The site considered here, on the probable bacterial transcriptional regulator YehT, posed a problem of mixed chemistry. Acidic side chains lay among arginines, with a few nonpolar residues between them, so a charge that suited one part of the surface could be repelled by the next.

Target sequence: MSMLTALIADDERLMREQLRAALERVWPELEIVAEARDGGQAVELARAYRPDLAFLDITMPVQSGIAAAMELDGLCPVVFVTAYDQYAIQAFEEGAIDYLLKPVEDDRLARTRQRWQQRAPEAAAPTGSPRCGS

Starting nanobody: QVKLEESGGGLVQAGGSLRLSCAASGSVSSIAEIGWFRQAPGKEREFVADINLRKGRIYYADSVKGRFTIYRDNYKNTVYLQMNSLKPEDTAVYYCNAESRYTVDDYWGQGTQVTVSS

Co-folded model of the target and the binder:
Amino acid sequence: MSMLTALIADDERLMREQLRAALERVWPELEIVAEARDGGQAVELARAYRPDLAFLDITMPVQSGIAAAMELDGLCPVVFVTAYDQYAIQAFEEGAIDYLLKPVEDDRLARTRQRWQQRAPEAAAPTGSPRCGS
Amino acid sequence: QVKLEESGGGLVQAGGSLRLSCAASGSVSSIAEIGWFRQAPGKEREFVADINLRKGRIYYADSVKGRFTIYRDNYKNTVYLQMNSLKPEDTAVYYCNAESRYTVDDYWGQGTQVTVSS
């Protein structure tokens, strides 16, 4: 059994708390190891903690979630969690695992878990090690 | 460092009003959100209201919507909680909380007692 880890990034603390609570209900094997308030910090923490995936809001200060996801390309798979639906096509073109609209519903988040499990980070065959960095 | 000091608590009859103040000092430019939480005896601390200073977005707990208003003084480092139509169920110690703009670290005040008599 592997320990799965994640990072959450959102400028609003209630949004981070709501997502954490939903993940604890829906995806209990996923441990949140870092939280960020902006895209720059998200990139720094993803490089430091090397989580298996990152949940990013798109509209964050300093650096947007889309810009942060571009820096994490090849390092950490991304799920976007946002109030806005107009970026969904761009998000999937950038290789995001999923794009979730707030408020995040448990059934919808469960499908994200299934997508991650079926995709199994690009090294699907050999290991459960972290997919962010190195 | 950020320091938070609450004031304005007290005893009030049901239906009355109080205004709480949260005065911030120190590295106040580093604050991204300020909010209010409360804790009644024997219960867990619960969210009351929050204001995101960058976006201006305000949130309230469902139990206080329409009765409480959070706002800031543009010329002071102070956030207020106007509490109207108070109920005995609002009796609690009210805490101010500030979250940093650079991290998820937060700061708590020492709390101010609000008591609503029936």
């Amino acid at each position: 059994m592997s320990m799965l880890t994640a990072l959450i990034a959102d400028d609003e603390r209630l949004m981070r708390e709501q997502l954490r609570a939903a993940l604890e209900r829906v995806w209990p094997e996923l441990e949140i190891v870092a939280e960020a308030r902006d895209g720059g910090q998200a990139v720094e923490l993803a490089r430091a903690y090397r989580p298996d995936l990152a949940f990013l809001d798109i509209t964050m200060p300093v650096q947007s979630g889309i810009a942060a996801a571009m820096e994490l390309d090849g390092l950490c798979p991304v799920v976007f969690v946002t109030a806005y639906d107009q970026y969904a096509i761009q998000a999937f073109e950038e290789g995001a695992i999923d794009y979730l609209l707030k408020p995040v519903e448990d059934d919808r988040l469960a499908r994200t878990r299934q997508r991650w499990q079926q995709r199994a980070p690009e090294a699907a065959a050999p290991t459960g090690s972290p997919r962010c960095g190195s | 460092q950020v320091k938070l000091e609450e004031s304005g608590g007290g005893l009030v009859q049901a239906g009355g009003s109080l205004r709480l103040s949260c005065a911030a000092s120190g590295s106040v430019s580093s604050i991204a959100e300020i909010g209010w939480f409360r804790q009644a005896p024997g219960k867990e601390r619960e969210f009351v209201a929050d204001i995101n200073l960058r976006k201006g977005r305000i949130y309230y707990a469902d139990s206080v919507k329409g009765r409480f208003t959070i706002y800031r003084d543009n010329y002071k480092n102070t956030v207020y909680l106007q509490m109207n139509s108070l109920k005995p169920e609002d009796t609690a110690v009210y805490y101010c909380n500030a979250e940093s703009r650079y991290t998820v670290d937060d700061y708590w005040g020492q709390g101010t007692q609000v008591t609503v008599s029936s």

Nothing was tested at the bench; all structures and effects on binding were computed. Residues were numbered sequentially along each chain, without an antibody numbering scheme. Each variant was built from and compared with the reference, the best design up to that point. The first reference was the starting nanobody, which had no reliable placement on the target.

## Variant 1: positions 34 and 55

The binder received phenylalanine in place of Ile34 (CDR1) and arginine in place of Lys55 (CDR2), neither of which had assignable contacts. The modelled interface was about as stable as before. The binder still lacked a dependable pose, so little could be inferred about either position, and the reference was unchanged.

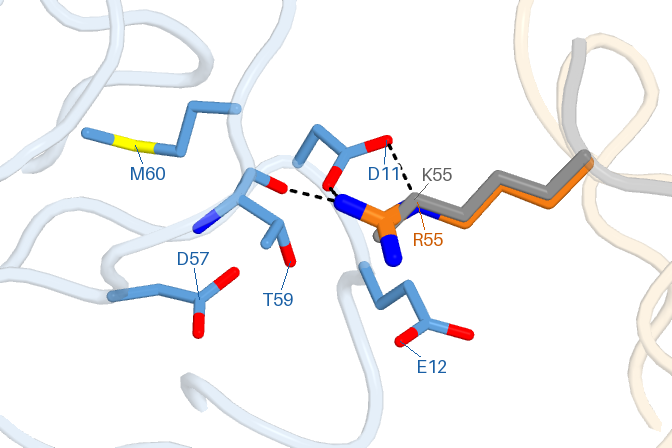
Arginine in place of Lys55 near target Asp11, Glu12 and Asp57, with the old side chain gray, the new one orange and target residues blue. In every panel, a dashed line is a polar contact in that particular model; a bond that most other predictions lack is treated as absent in the text.

## Variant 2: positions 101 and 103

Serines were introduced in place of Arg101 and Thr103, two CDR3 residues without defined contacts. The predicted affinity was higher. A pose emerged in which both serines lightly touched target Arg37 and Gln41. Removing a positive charge near Arg37 may have relieved repulsion, although the replacements were not separated here. This variant became the reference.

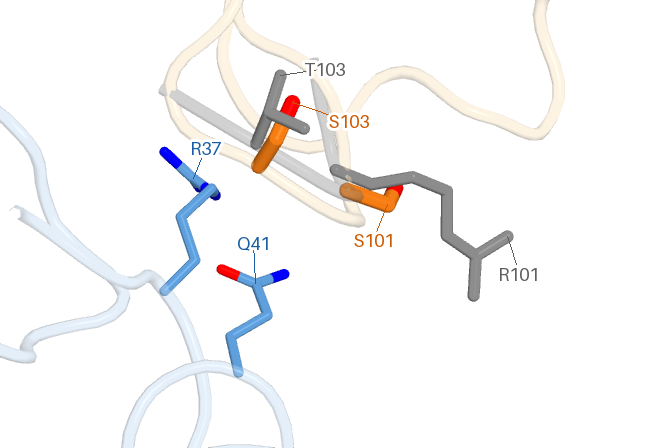
Serines in place of Arg101 and Thr103, with target Arg37 and Gln41.

## Variant 3: position 101

Arginine in place of the binder's Ser101, which grazed target Arg37 and Gln41, was examined next. Predicted binding was greatly diminished. The pose became uncertain again even though Ser103 remained, suggesting that a long cationic side chain at 101 was poorly suited to the neighborhood of Arg37. Ser101 was kept.

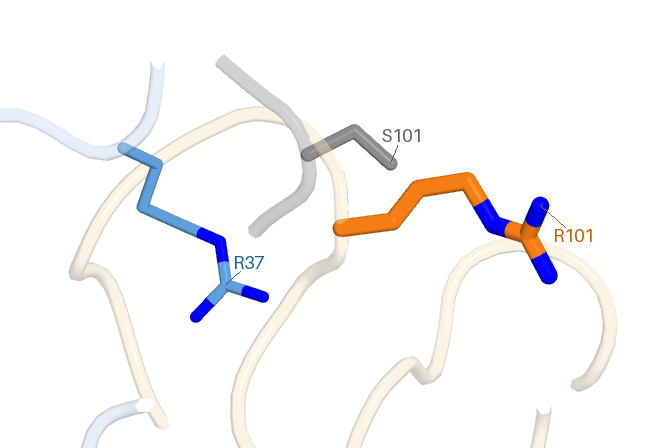
Arginine in place of Ser101, with target Arg37.

## Variant 4: positions 55 and 104

This variant had valine in place of Lys55 and isoleucine in place of Val104. Lys55 had formed salt bridges with target Glu12 and Asp57 and a hydrogen bond to the Thr59 backbone, while Val104 rested against target Glu35. Modeling suggested that the binder lost much of its affinity. No reliable pose remained. Valine could not reproduce the lysine's polar contacts, a likely cause, but the larger residue at 104 may also have contributed. Both replacements were dropped.

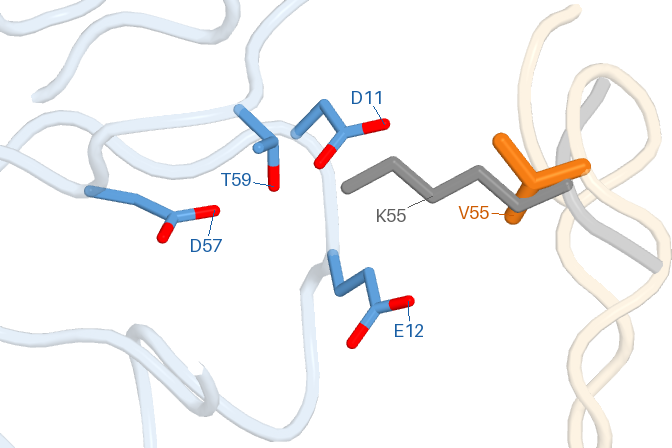
Valine in place of Lys55, with target Asp11, Glu12, Asp57 and Thr59.

## Variant 5: positions 33 and 55

Histidine in place of Glu33 (CDR1) was combined with phenylalanine in place of Lys55, the partner of target Glu12 and Asp57. Glu33 had lain against target Glu12 and Arg13, hydrogen-bonded to the Arg13 backbone and paired with Arg37. The modelled interface was far less stable, and the binder could not be placed with confidence. Two complementary charges had been removed together, so either loss could have been responsible. Neither replacement was kept.

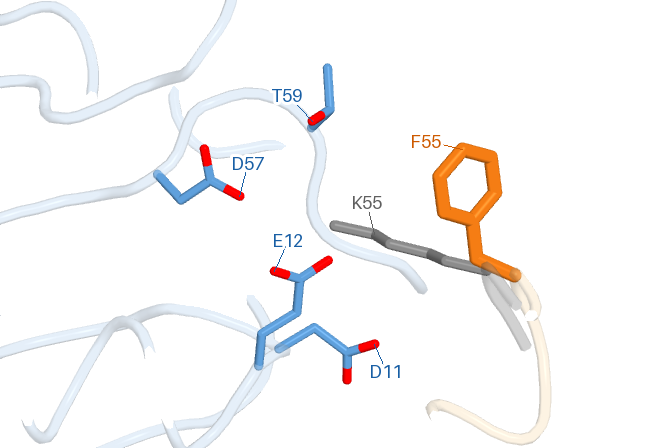
Phenylalanine in place of Lys55, laid onto the earlier pose, with target Asp11, Glu12, Asp57 and Thr59.

## Variant 6: positions 57 and 100

The binder received histidine in place of Arg57 (CDR2), which formed a salt bridge with target Glu12, and glutamine in place of Ser100 (CDR3), whose backbone hydrogen-bonded to target Arg37. The computed affinity was higher. His57 lay against Glu12 and hydrogen-bonded to it, whereas Gln100 only brushed Arg37. These contacts did not explain the gain, and neither replacement could be credited alone. Both were carried forward.

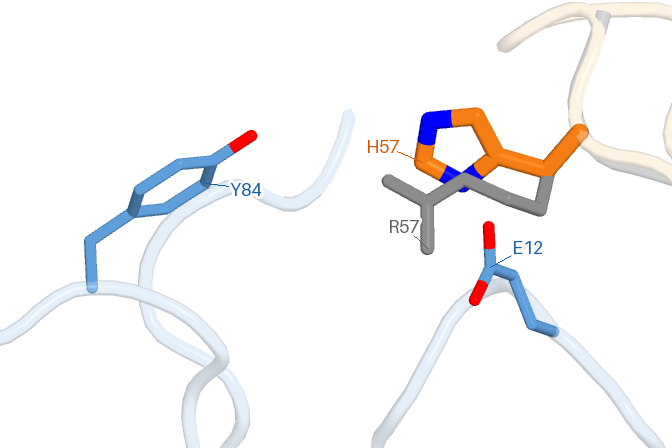
Histidine in place of Arg57, with target Glu12 and Tyr84.

## Variant 7: positions 101 and 104

Aspartate in place of Ser101 was examined together with arginine in place of Val104. The Ser101 backbone now hydrogen-bonded to target Gln41, and Val104 sat against target Arg16, Glu35 and Ala36. Predicted binding was sharply diminished, and the pose was no longer well defined. Arginine at 104 may have crowded a compact site and repelled Arg16, though the aspartate could not be excluded as a cause. The reference stood.

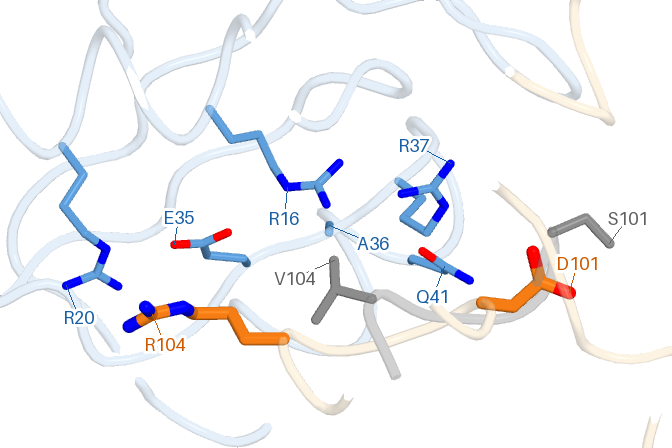
Arginine in place of Val104 and aspartate in place of Ser101, with target Arg16, Glu35, Arg37 and Gln41.

## Variant 8: position 101

The only replacement was leucine in place of Ser101, whose backbone bonded to target Gln41. Modeling suggested that the binder lost affinity. Leu101 made only marginal contact with target Arg37, and the bond to Gln41 was gone. Since uncharged leucine also fared worse than serine, a small side chain probably helped this loop approach the target. Serine was retained.

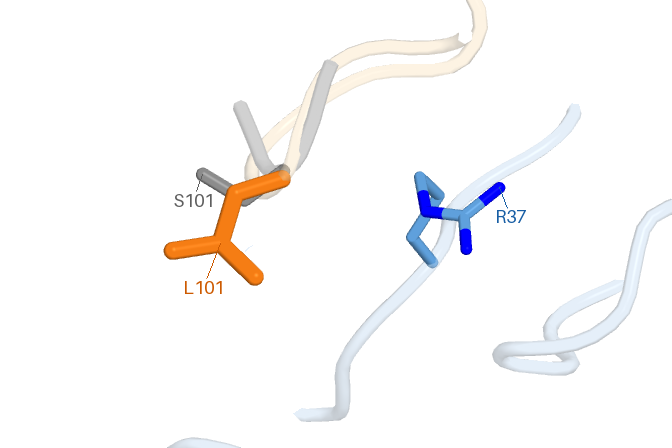
Leucine in place of Ser101, with target Arg37.

## Variant 9: positions 50 and 54

CDR2 received valine in place of Asp50, which paired with target Arg13, and phenylalanine in place of Arg54. That arginine had paired with target Asp11 and touched Pro61, but also lay near the like charge of Arg37. The modelled interface was more stable.

Val50 made no persistent contact, while Phe54 lay across target Thr59, Met60 and Pro61. The binder's Lys55 gained a salt bridge with Asp11 and contact with Thr59, although Glu33 lost its pairing with Arg37 and some packing by Glu33 and His57 disappeared. Covering a largely nonpolar patch while removing a repulsion plausibly outweighed these losses, but the share due to Val50 was unknown. This variant became the reference.

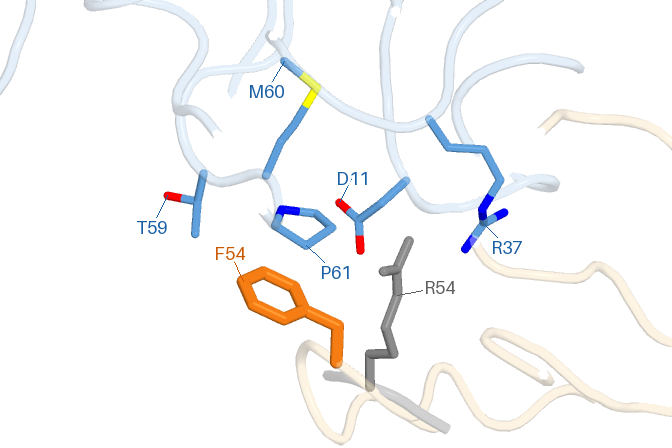
Phenylalanine in place of Arg54, with target Asp11, Arg37, Thr59, Met60 and Pro61.

## Variant 10: positions 59 and 102

This variant had valine in place of the binder's Tyr59 (CDR2) and arginine in place of Tyr102 (CDR3). Tyr59 had covered target Glu12, Leu14 and Met15 and hydrogen-bonded to Glu12, whereas Tyr102 had only grazed target Gln41. The predicted affinity was much lower. Val59 reached only Leu14, Arg102 skimmed target Asp38 and Gln41, and Ser101 lost its backbone bond to Gln41. Reduced coverage at 59 and a disturbed CDR3 were both possible causes. Both tyrosines were kept.

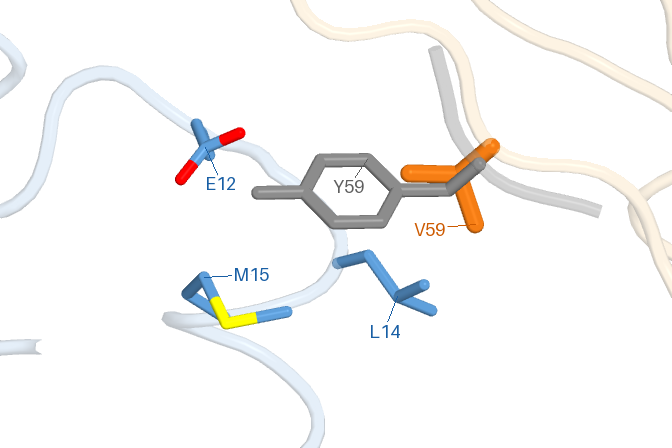
Valine in place of Tyr59, with target Glu12, Leu14 and Met15.

## Variant 11: positions 59 and 100

Phenylalanine in place of Tyr59, the hydrogen-bond partner of target Glu12, was examined with glutamate in place of Gln100, whose backbone now bonded to target Arg37. Predicted binding was diminished. Phe59 preserved the ring's packing without the hydrogen bond, Glu100 kept the backbone bond, and the binder's Phe37 lost contact with target Arg13. The decline could not be assigned to either replacement, and neither was adopted.

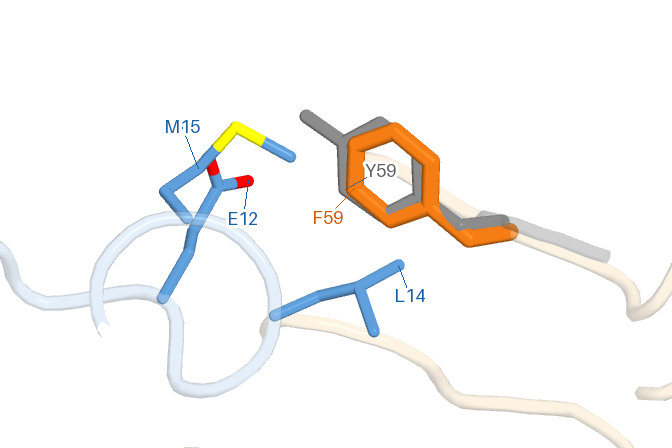
Phenylalanine in place of Tyr59, with target Glu12, Leu14 and Met15.

## Variant 12: position 54

Arginine was restored in place of Phe54, which covered target Thr59, Met60 and Pro61. Modeling suggested that the binder suffered a large loss of affinity. Arg54 found no lasting partner, and neighboring Lys55 lost its contacts with target Asp11 and Thr59. With Val50 still present, this isolated the value of the phenylalanine, which probably both covered the patch and helped position the lysine. Phe54 stayed.

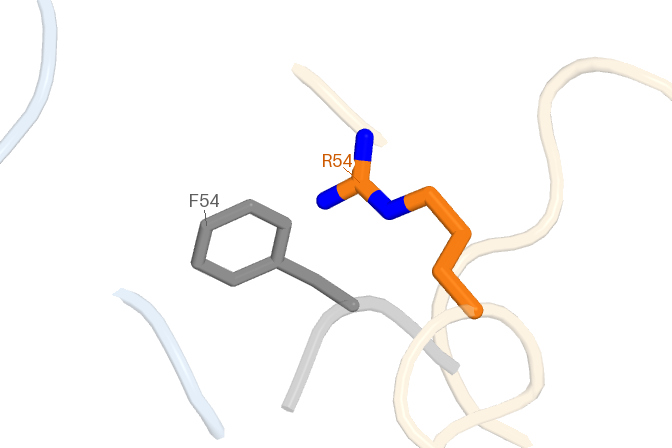
Arginine in place of Phe54, with the old binder laid onto the new pose and no target residue close enough to be drawn.

## Variant 13: positions 59 and 103

The binder received arginine in place of Tyr59, which spanned target Glu12, Leu14 and Met15, and aspartate in place of Ser103, which lightly touched target Arg37 and Gln41. The modelled interface was less stable. Arg59 nevertheless formed a salt bridge with Glu12 and still lay against Leu14 and Met15, and the Asp103 backbone bonded to Arg37. These contacts offered no clear reason for the decline. The reference was unchanged.

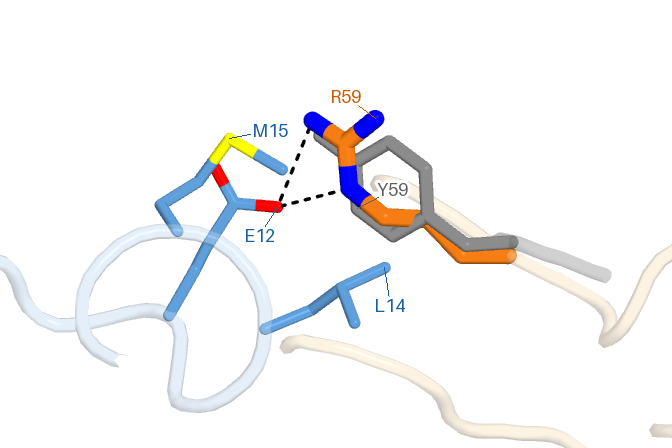
Arginine in place of Tyr59, with target Glu12, Leu14 and Met15.

## Variant 14: position 52

Threonine was introduced in place of Asn52 (CDR2), which hydrogen-bonded to the side chain and backbone of target Asp11 and touched Glu12. The computed affinity was higher.

Thr52 hydrogen-bonded to Glu12 instead. The binder's Glu33 gained a salt bridge with target Arg13, His57 regained packing against Glu12, and Glu99 met target Arg37. In exchange, Glu12 lost its contact with Glu33 and its salt bridge with Lys55, and Val104 left target Ala36. The compact hydroxyl-bearing side chain may have let the surrounding loops settle more favorably. Thr52 was carried forward.

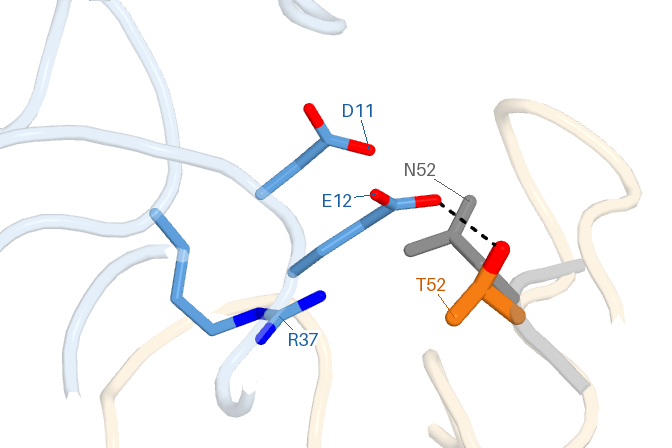
Threonine in place of Asn52, with target Asp11, Glu12 and Arg37.

## Variant 15: positions 101 and 103

Aspartate in place of Ser101 was examined with isoleucine in place of Ser103. The first serine had bonded to target Gln41 through its backbone, and the second had brushed Arg37 and Gln41. Predicted binding was greatly diminished. Asp101 only skimmed target Arg37, Asp38 and Gln41, Ile103 grazed Gln41, and the binder's Val104 lost contact with target Glu35. Added bulk, or an acid close to Asp38, may have displaced CDR3. Both serines remained.

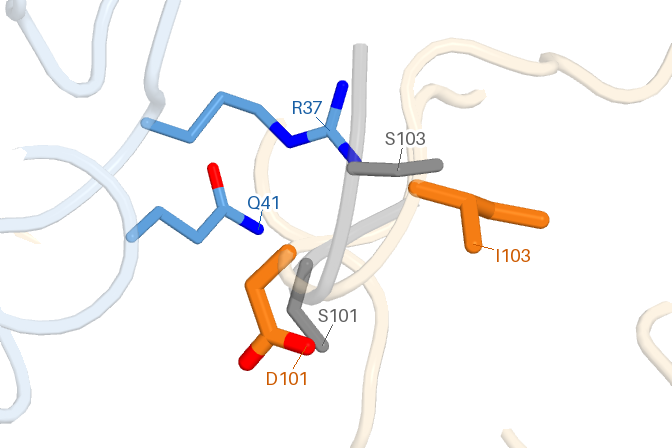
Aspartate in place of Ser101 and isoleucine in place of Ser103, with target Arg37 and Gln41.

## Variant 16: position 103

Aspartate was tried alone in place of Ser103, which lay at the edge of target Arg37 and Gln41. Modeling suggested that the binder lost affinity. The Asp103 backbone bonded to Arg37 and the binder's Glu33 gained packing against target Arg13, but Tyr102 lost its backbone bond to Gln41 and Val104 separated from target Glu35. The aspartate apparently shifted the loop without forming a salt bridge, and may also have contributed to the decline in variant 13. It was not kept.

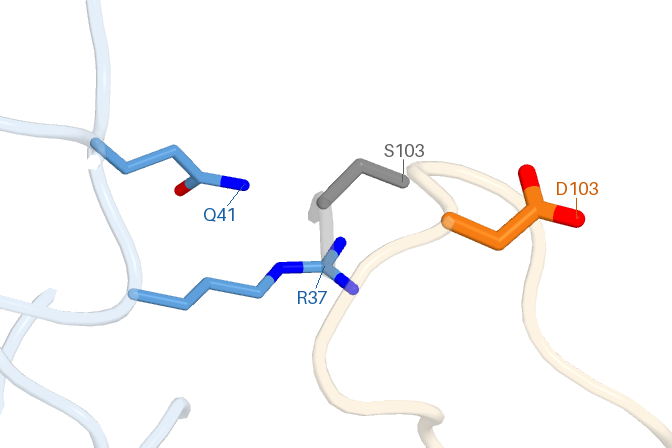
Aspartate in place of Ser103, with target Arg37 and Gln41.

## Variant 17: positions 32 and 59

This variant had glycine in place of Ala32 (CDR1), which grazed target Arg37, and phenylalanine in place of Tyr59, which bonded to target Glu12 and covered Leu14 and Met15. The modelled interface was about as stable as before. Gly32 remained peripheral, and Phe59 kept the packing without the hydrogen bond. The binder's Glu33 gained a salt bridge with Arg37, and Phe54 reached target Asp11. The tyrosine hydroxyl thus seemed dispensable here, unless the glycine compensated for it. The reference was retained.

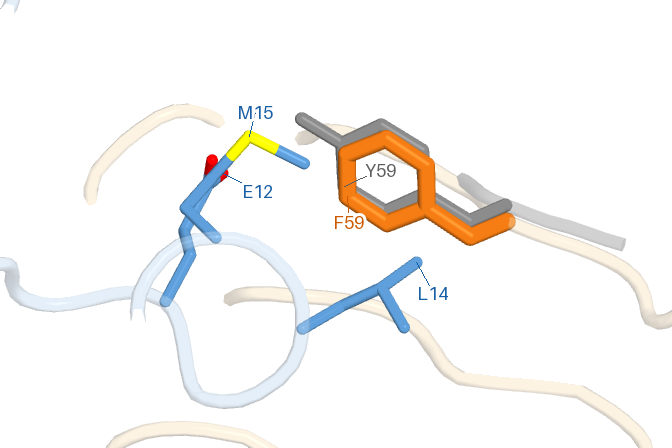
Phenylalanine in place of Tyr59, with target Glu12, Leu14 and Met15.

## The resulting design and the target's preferences

The best design was variant 14, which carried Val50, Thr52, Phe54, His57, Gln100, Ser101 and Ser103. Its predicted binding was far better than that of the starting nanobody, and its interface was modelled with confidence.

Final sequence: QVKLEESGGGLVQAGGSLRLSCAASGSVSSIAEIGWFRQAPGKEREFVAVITLFKGHIYYADSVKGRFTIYRDNYKNTVYLQMNSLKPEDTAVYYCNAEQSYSVDDYWGQGTQVTVSS

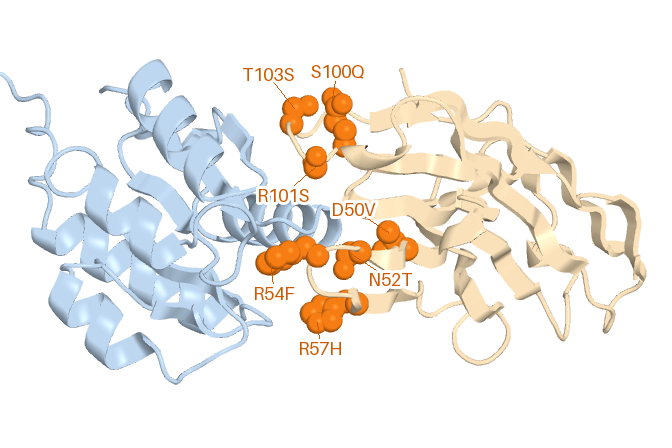
The final complex, with the target pale blue, the binder pale orange and side chains that differ from the start as orange spheres.

In CDR2, the predictions favored phenylalanine at 54 over target Thr59, Met60 and Pro61, next to a lysine at 55 that paired with target Asp10, Asp11 and Asp57 despite the nearby target Lys102. Target Glu12 was well served by hydrogen-bond donors, the binder's Thr52, His57 and Tyr59. An aromatic ring at 59 covered target Leu14 and Met15, and framework Phe47 also met Leu14.

The target's arginines were matched by acids in the model, although these positions were not varied singly. The binder's Glu33, Glu99 and Asp106 paired with Arg13, to which Asn97 added a hydrogen bond, and Glu99 also paired with Arg16 and Arg37. Binder residues 100 to 102 engaged target Arg37 and Gln41 through their backbone, an arrangement best supported by small neutral serines at 101 and 103, with Val104 against target Arg16 and Glu35.

The predictions disfavored arginine at 54, arginine or leucine at 101, and aspartate at 103. With less certainty, because the replacements were paired, they also disfavored nonpolar residues at 55, valine at 59, aspartate at 101 and larger residues at 104. A nearby opposite charge did not by itself make a charged residue favorable.